The target is an S1 motif domain-containing protein from Micrococcales, and the sequence used here may be just one domain of it. Its binding site spans several strands and their loops, with a hydrophobic patch bordered by charged side chains.

Target sequence: MDDQLLVVGDVITATVTRSLPFGVLVEYADVSGLAKGVDGAPGDKLSLRVLEFDSSQRRFSAELA

The binder is a nanobody (VHH) of 122 residues, which starts as: AVQLQASGGGFVQPGGSLRLSCAASGFSVSDYAMGWFRQAPGKEREFVSAITGLFGLTYYADSVKGRFTISRDNSKNTVYLQMNSLRAEDTATYYCAAIDYEGDSSETKYYWGQGTQVTVSS

Computed backbone of the complex, before any changes:
């Protein structure tokens, strides 16, 4: 399992997979994340800044870049 | 079995404060996002606040930003909502929920607790 998929501060293009009341779930390179405070529909592409990444659980958090 | 018990509601004057507690059993509060929702009579249940399991990031509805603070105490398996500067429009039944959006499911799953009443009135 590769553990260096994302670096905090990176700007990535991720695809929305699901809306939540507090943001959207997104996917980047088969890694799932949560974009804070953003609205979007499944399939939308967003430019996001990575806030935190956990390589062992393959999860990240992000905000609009 | 996943169980959530919300408590700490009551009557309070405008401008007052309350702290709600959500004690969990059957899971760790760090395993899911934990949230507070509220429902006033005749209205739909609305999002108030959440704290994520993995990173502990906090989220607030615009109507409560700056007045409410969500927190988590993993040693007590409990989530809190500190409500300050309360207003009449904050009157509602408040519910805590565990929010499971991790895994391969395409659906978000909510586990709801019983509500606790908050009434803000002169």
């Amino acid at each position: 399992m590769d553990d260096q998929l994302l670096v905090v501060g990176d700007v990535i293009t991720a695809t929305v997979t699901r809306s939540l009341p507090f943001g959207v779930l997104v996917e980047y390179a088969d890694v799932s994340g949560l974009a804070k405070g953003v609205d979007g529909a499944p399939g939308d592409k967003l430019s996001l800044r990575v806030l935190e990444f956990d390589s062992s659980q393959r999860r990240f958090s992000a905000e609009l870049a | 079995a996943v169980q959530l018990q919300a408590s700490g509601g009551g009557f309070v004057q405008p401008g007052g404060s309350l702290r709600l507690s959500c004690a969990a059993s059957g899971f760790s509060v760090s395993d899911y996002a934990m949230g507070w929702f509220r429902q006033a009579p005749g209205k739909e249940r609305e999002f108030v606040s959440a704290i994520t399991g993995l990173f502990g990031l906090t989220y607030y509805a615009d109507s409560v930003k700056g007045r409410f603070t969500i927190s988590r105490d993993n040693s007590k398996n409990t989530v809190y909502l500190q409500m300050n500067s309360l207003r009449a429009e904050d009157t509602a039944t408040y519910y805590c929920a565990a929010i499971d959006y991790e895994g391969d499911s395409s659906e978000t799953k909510y586990y709801w607790g019983q509500g606790t009443q908050v009434t803000v009135s002169s």

Residues are numbered sequentially along each chain, without an antibody numbering scheme. The target's hydrophobic patch comprises L20, P21, F22, L25 and L34, and its charged residues include R18, K36, E52, D54 and R59. All structures and changes in binding come from a computational model that assesses predicted interfaces, and none is measured. Each design is made from the running best and compared with it, beginning with the starting sequence.

## Design 1: E102Y

E102, in the binder's CDR3, only grazes target R59. What happens when a tyrosine takes its place?

Prediction: The design ranks about the same, and the start remains the running best. Y102 lies against target L25, S32 and R59, so a wider contact does not automatically bring a predicted gain.

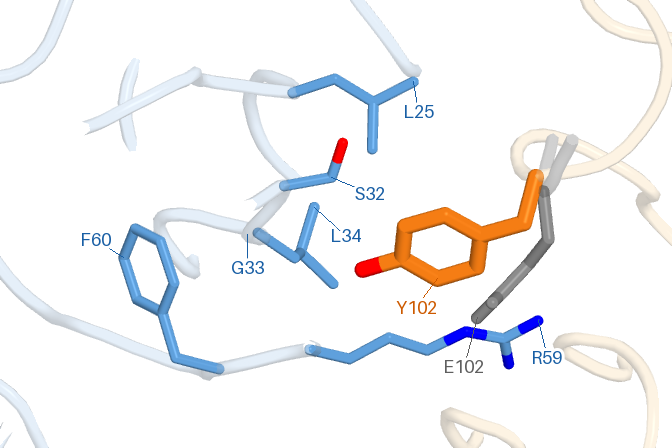
E102Y near target L25, S32 and R59, with the old side chain in gray, the new one in orange and target residues in blue. Throughout, dashed lines are the polar contacts of just the one model drawn; the text goes by what most predictions agree on, which may be fewer bonds.

## Design 2: Y101L

Next along CDR3, Y101 rests on target L20, F22 and L25. How does leucine, hydrophobic but not aromatic, compare?

Prediction: Predicted affinity is essentially unchanged, and Y101 stays. Leucine keeps target L20 and L25 but misses F22. Target R18 gives up hydrogen bonds with binder S106 and T108 and bonds to the backbone of binder D100, which may partly compensate.

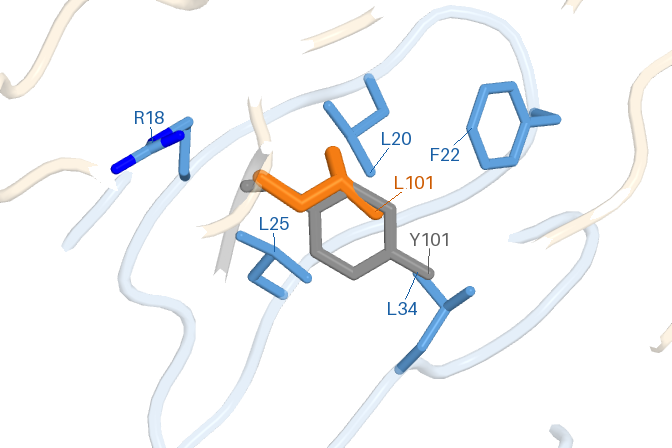
Y101L with target R18, L20, F22, L25 and L34.

## Design 3: Y110V

Y110 of CDR3 makes only a glancing contact with target P21. What does a smaller, branched valine do here?

Prediction: This design ranks lower and is set aside. The model cannot place it on the target with confidence, so there are no new contacts to interpret. The tyrosine may support the shape of CDR3, since its light contact alone does not explain the loss.

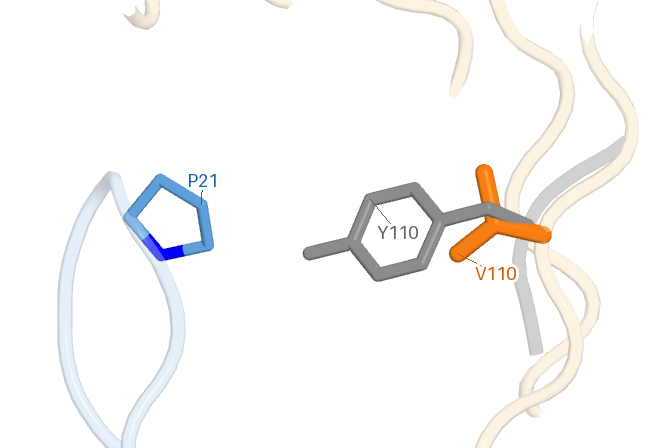
Y110V beside target P21, with the variant laid onto the earlier design's pose.

## Design 4: Y59F

In CDR2, Y59 sits against target F22, L34 and K36. What follows when phenylalanine removes its hydroxyl?

Prediction: The ranking holds about level, so the substitution is not carried forward. F59 meets the same target residues, suggesting that the ring supplies those contacts. Elsewhere, binder I99 leaves target F22, and binder T108 loses its hydrogen bond to target R18.

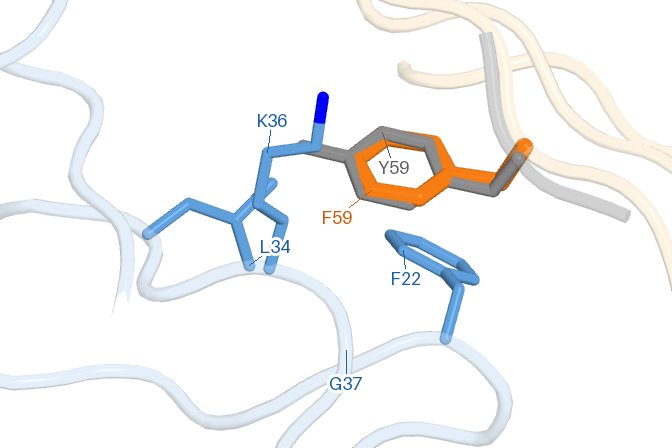
Y59F with target F22, L34, K36 and G37.

## Design 5: L57N

L57 of CDR2 just brushes target E52 and S61. How does a polar asparagine fare in its place?

Prediction: The design ranks higher and becomes the running best. N57 forms a hydrogen bond with target E52. An amide can donate such a bond to a carboxylate, as a leucine side chain cannot, so it probably suits this polar edge of the site better.

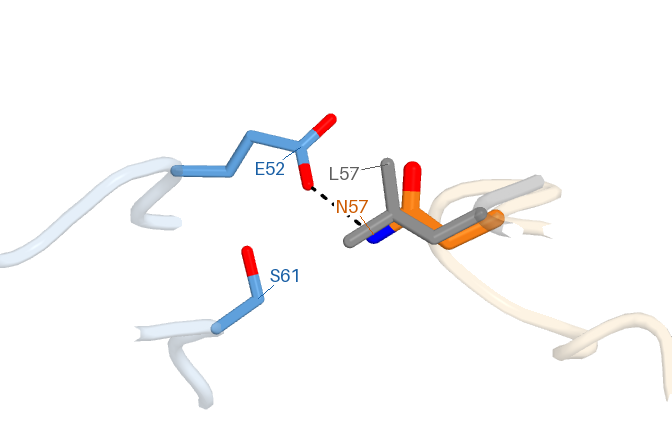
L57N beside target E52 and S61.

## Design 6: Y101S

With N57 in place, the binder's Y101 covers target L20, F22 and L25, and its backbone bonds to target R18. What is the effect of a small, polar serine?

Prediction: Predicted affinity is lower, and the tyrosine is retained. S101 keeps the backbone bond but reaches only L25 of the target's hydrophobic patch. Nearby hydrogen bonds rearrange, apparently without making up for the lost nonpolar contact.

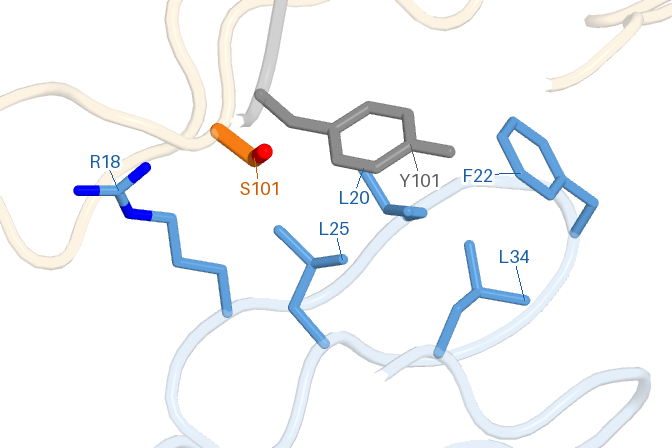
Y101S among target R18, L20, F22, L25 and L34.

## Design 7: Y59R

The binder's Y59 still contacts target F22, L34 and K36. How does the interface respond to a long, positively charged arginine?

Prediction: By the model, this design is less likely to bind, and it is dropped. The arginine keeps only target F22, which binder A33 and T52 now also touch. The likely costs are the lost contacts and a positive charge placed near target K36.

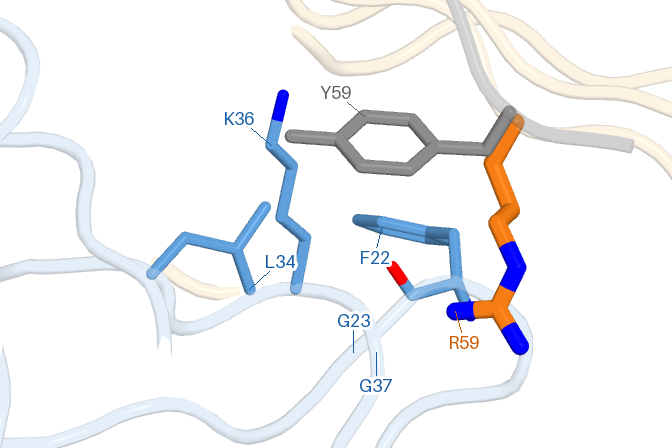
Binder Y59R near target F22, L34 and K36.

## Design 8: Y59E

What if the same CDR2 tyrosine, lying against target F22, L34 and K36, becomes a negatively charged glutamate?

Prediction: There is no clear predicted gain or loss, and Y59 stays. E59 touches target F22 and G37. Like arginine, it gives up target L34 and K36, so the difference between them may be charge, with an acid better tolerated near the target's lysine. No salt bridge appears, however.

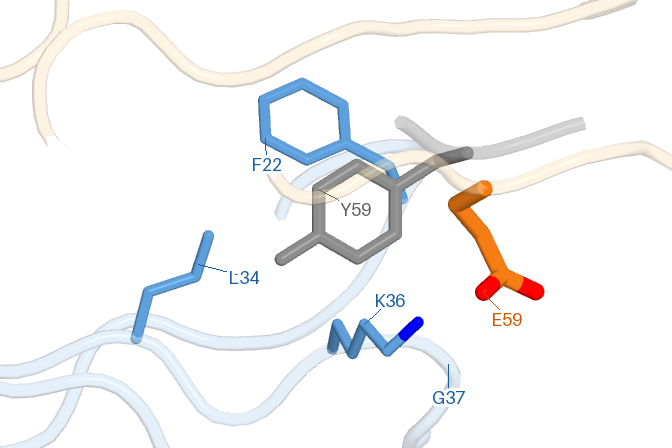
Y59E near target F22, L34, K36 and G37.

## Design 9: E102D

In the running best, E102 of CDR3 leans on target R59 and forms a salt bridge with it. What comes of shortening it to aspartate?

Prediction: The two rank about equally, and E102 is kept. D102 preserves the salt bridge without the close packing, which suggests that the charge pairing matters more here than side-chain length.

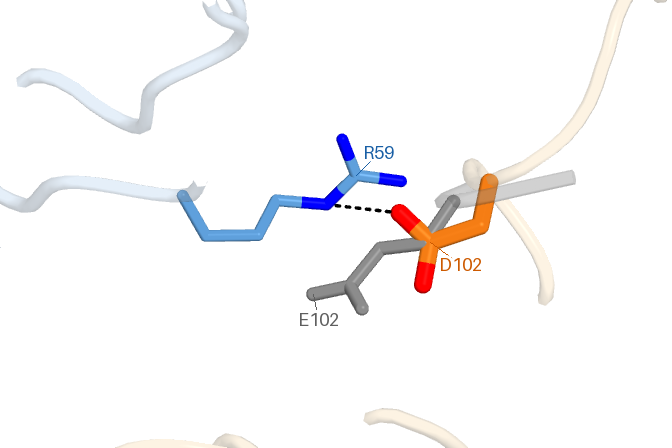
E102D beside target R59.

## Design 10: Y101M

Binder Y101 spans target L20, F22 and L25 and makes a backbone hydrogen bond to target R18. How does a flexible, hydrophobic methionine do?

Prediction: It ranks worse and is not kept. M101 touches target L20 and L25 but loses F22, and the hydrogen bonds to target R18 move to other CDR3 residues. Leucine also missed F22, without penalty, in the starting design, so methionine's flexibility or the changed background may contribute.

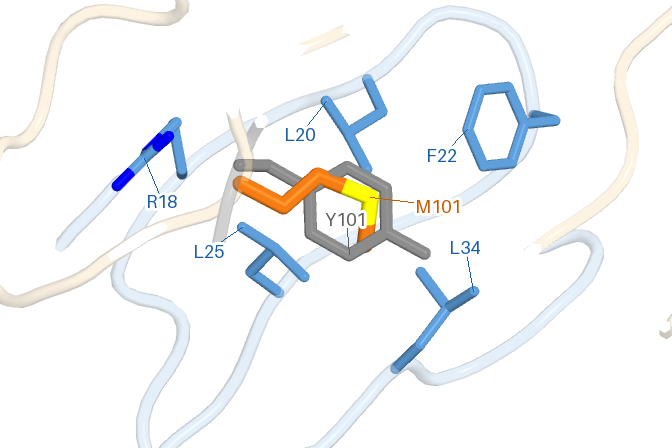
Y101M with target R18, L20, F22, L25 and L34.

## Design 11: T108S

T108 in CDR3 hydrogen-bonds to target R18 and rests against target L20. What changes with serine, which has the hydroxyl but no methyl group?

Prediction: The result is a predicted loss, so T108 remains. S108 still bonds to target R18 and now lies against it, but leaves L20. Binder Y101 also loses target L20 and F22. The methyl group probably helps seat this part of CDR3 on the hydrophobic patch.

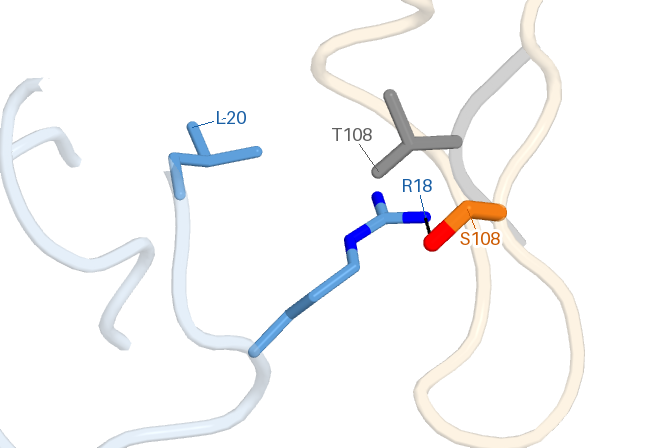
T108S beside target R18 and L20.

## Design 12: A50L

A50 of CDR2 meets the ring of target F22. What does the larger hydrophobic side chain of leucine bring?

Prediction: The design ranks far lower and is discarded. The model finds no reliable placement for the complex. Crowding is a plausible cause: binder F47, Y59 and Y101 also gather around target F22, which may leave room for little more than alanine.

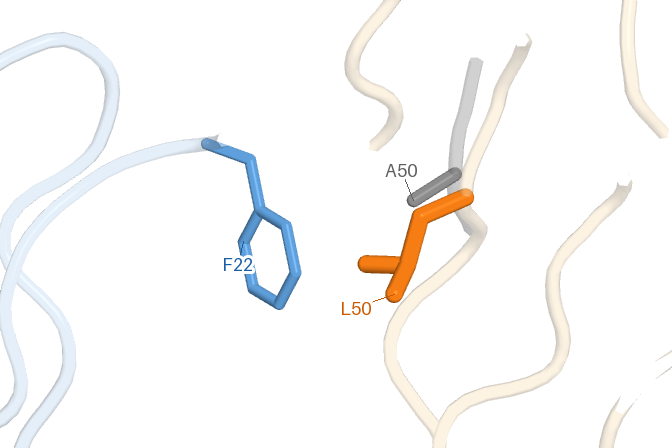
A50L beside target F22.

## Design 13: G103D

G103 in CDR3 has no consistent contact with the target. What happens when aspartate adds a charged side chain?

Prediction: The rank hardly moves, and the glycine stays. D103 only skims target R18, with no salt bridge, so it probably lies too far out for the opposite charges to matter much.

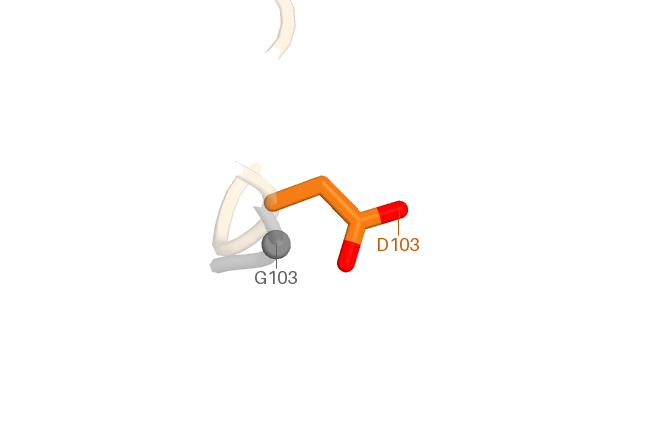
G103D, with no target residue close enough to be drawn.

## Design 14: S105Y

In the running best, S105 of CDR3 makes slight contact with target R18. How does a bulky tyrosine compare?

Prediction: By the model, binding is about as likely as before, and S105 is retained. Y105 hydrogen-bonds to target R18 through its backbone. That bond needs no aromatic ring, which may be why the added bulk counts for little.

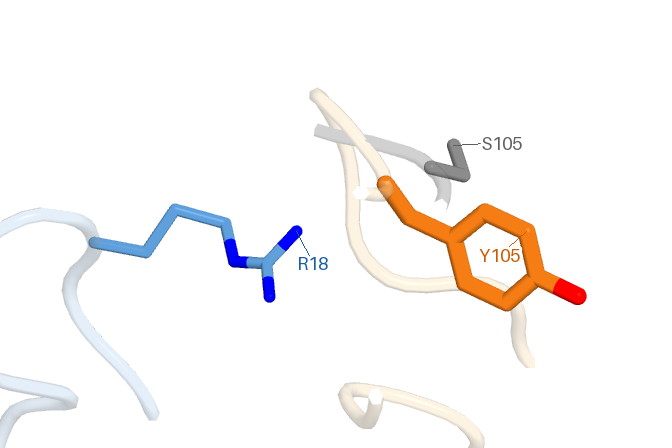
S105Y near target R18.

## Design 15: Y110E

The binder's Y110 lies at the fringe of the interface, lightly touching target P21. What does glutamate do at this position?

Prediction: Predicted affinity is far lower, and the running best stands. E110 lies against target R18 in a salt bridge, but the binder shifts on the target. Despite some new contacts, binder Y59 loses target L34, and binder Y101 loses target L20 and R18. Together with the valine result, this suggests that Y110 helps maintain the binding arrangement.

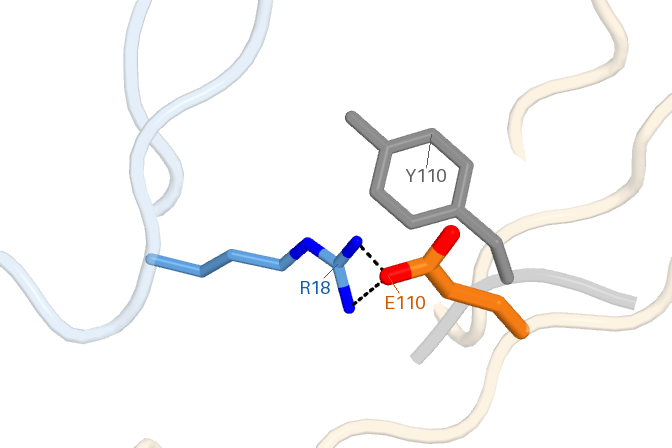
Y110E beside target R18, with the old binder laid onto the new pose.

## Design 16: Y59F

Binder Y59 contacts target F22, L34 and K36, as it did before design 4, but its CDR2 neighbour is now N57. How does phenylalanine fare in this setting?

Prediction: This time it ranks better, and L57N/Y59F becomes the running best. F59 keeps the same contacts, while binder N57 gains one with target K36. Removing the hydroxyl may let the asparagine settle against that lysine, which would explain why the substitution was neutral alongside L57.

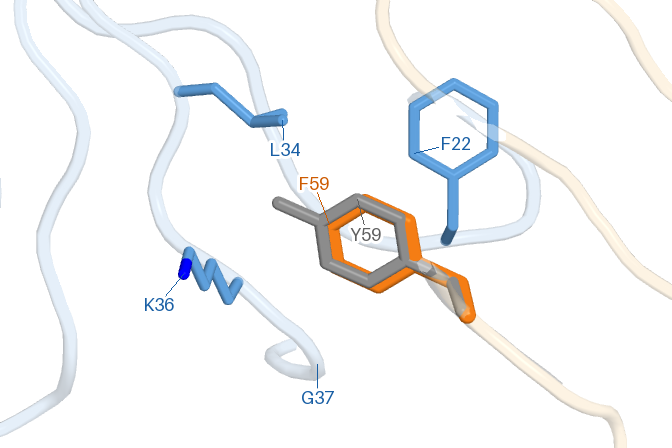
Y59F among target F22, L34, K36 and G37.

## Design 17: G53R

G53 of CDR2 makes no lasting contact with the target. What results from putting an arginine there?

Prediction: The substitution brings a predicted gain, making G53R/L57N/Y59F the running best. R53 reaches target Q57 and forms a hydrogen bond. It also comes close to the like charge of target R59, but the new bond seems to outweigh any repulsion.

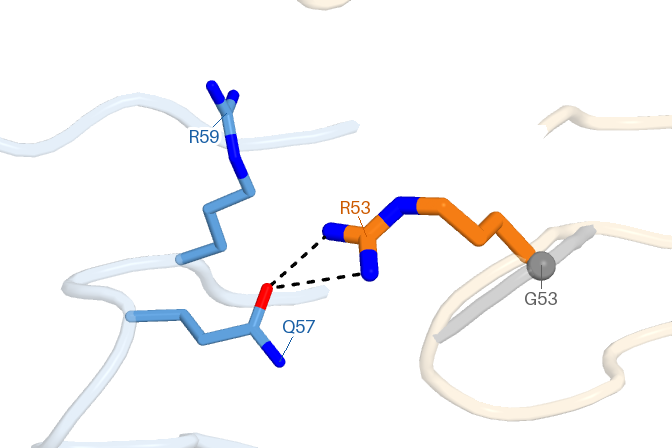
G53R near target Q57 and R59.

## Design 18: E102G

Binder E102 now engages target R59 through a salt bridge, close packing and a backbone hydrogen bond. What happens when glycine removes its side chain?

Prediction: The design ranks lower, so E102 stays. G102 keeps only a faint contact with target R59. Aspartate and tyrosine, each tolerated earlier, both engaged that arginine, whereas glycine offers neither charge nor surface and may also loosen the loop.

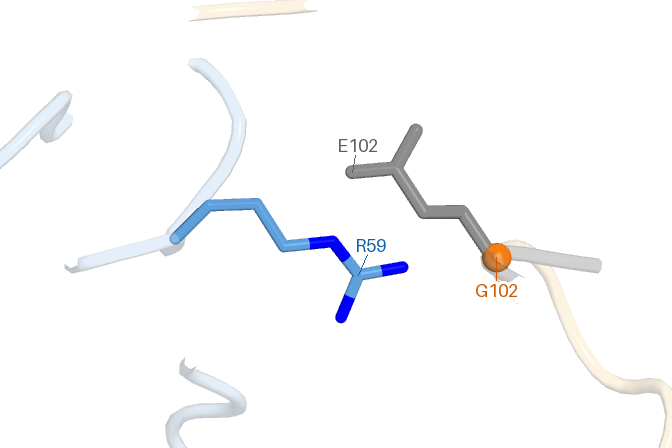
E102G beside target R59.

## Design 19: Y101F

The ring of binder Y101 lies across target L20, F22 and L25. How does phenylalanine, the same ring without the hydroxyl, compare?

Prediction: The model rates it less likely to bind, and Y101 is kept. F101 holds the same hydrophobic contacts and gains a backbone hydrogen bond to target R18, while binder S105 loses its own. These contacts do not clearly explain the loss.

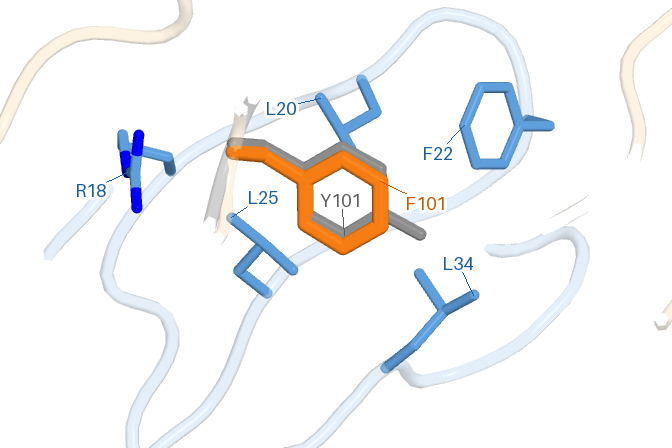
Y101F with target R18, L20, F22, L25 and L34.

## The overall best

The best design carries G53R/L57N/Y59F, all in CDR2. It ranks far higher than the start, and its interface is predicted with confidence.

Final sequence: AVQLQASGGGFVQPGGSLRLSCAASGFSVSDYAMGWFRQAPGKEREFVSAITRLFGNTFYADSVKGRFTISRDNSKNTVYLQMNSLRAEDTATYYCAAIDYEGDSSETKYYWGQGTQVTVSS

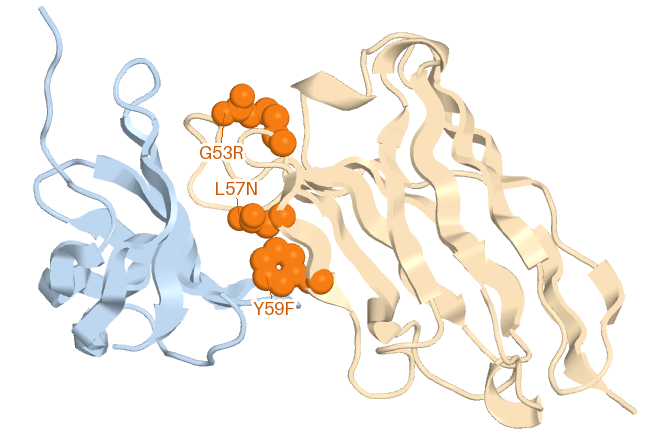
The whole final complex, with the target in pale blue, the binder in pale orange and the side chains of G53R/L57N/Y59F as orange spheres.

## What this target wants from a binder

The predictions favor a close hydrophobic fit around target P21 and F22, supplied by binder F37, F47, A50, F59 and Y101. Position 50 appears to need a small side chain. At 101, nothing tried beats tyrosine, and only leucine matches it, in the starting background. Threonine is favored at 108, where it both bonds to target R18 and touches target L20.

Around that core, the predictions favor polar partners: binder N57 for target E52 and K36, binder R53 for target Q57, and an acid at binder position 102 for target R59. Phenylalanine at binder position 59 is preferred to tyrosine once N57 is present. Binder L54 and F55 cover the target strands around D54 and R59, though neither is varied here.

The predictions argue against bulk at binder position 50, arginine at 59, glycine at 102, serine at 108, and serine, methionine or phenylalanine at 101. They also favor keeping binder Y110, however little of the target it touches. The substitutions tried at 103 and 105 change little, and a new contact, even a salt bridge, offers no predicted benefit when the binder loses its seating on the hydrophobic patch.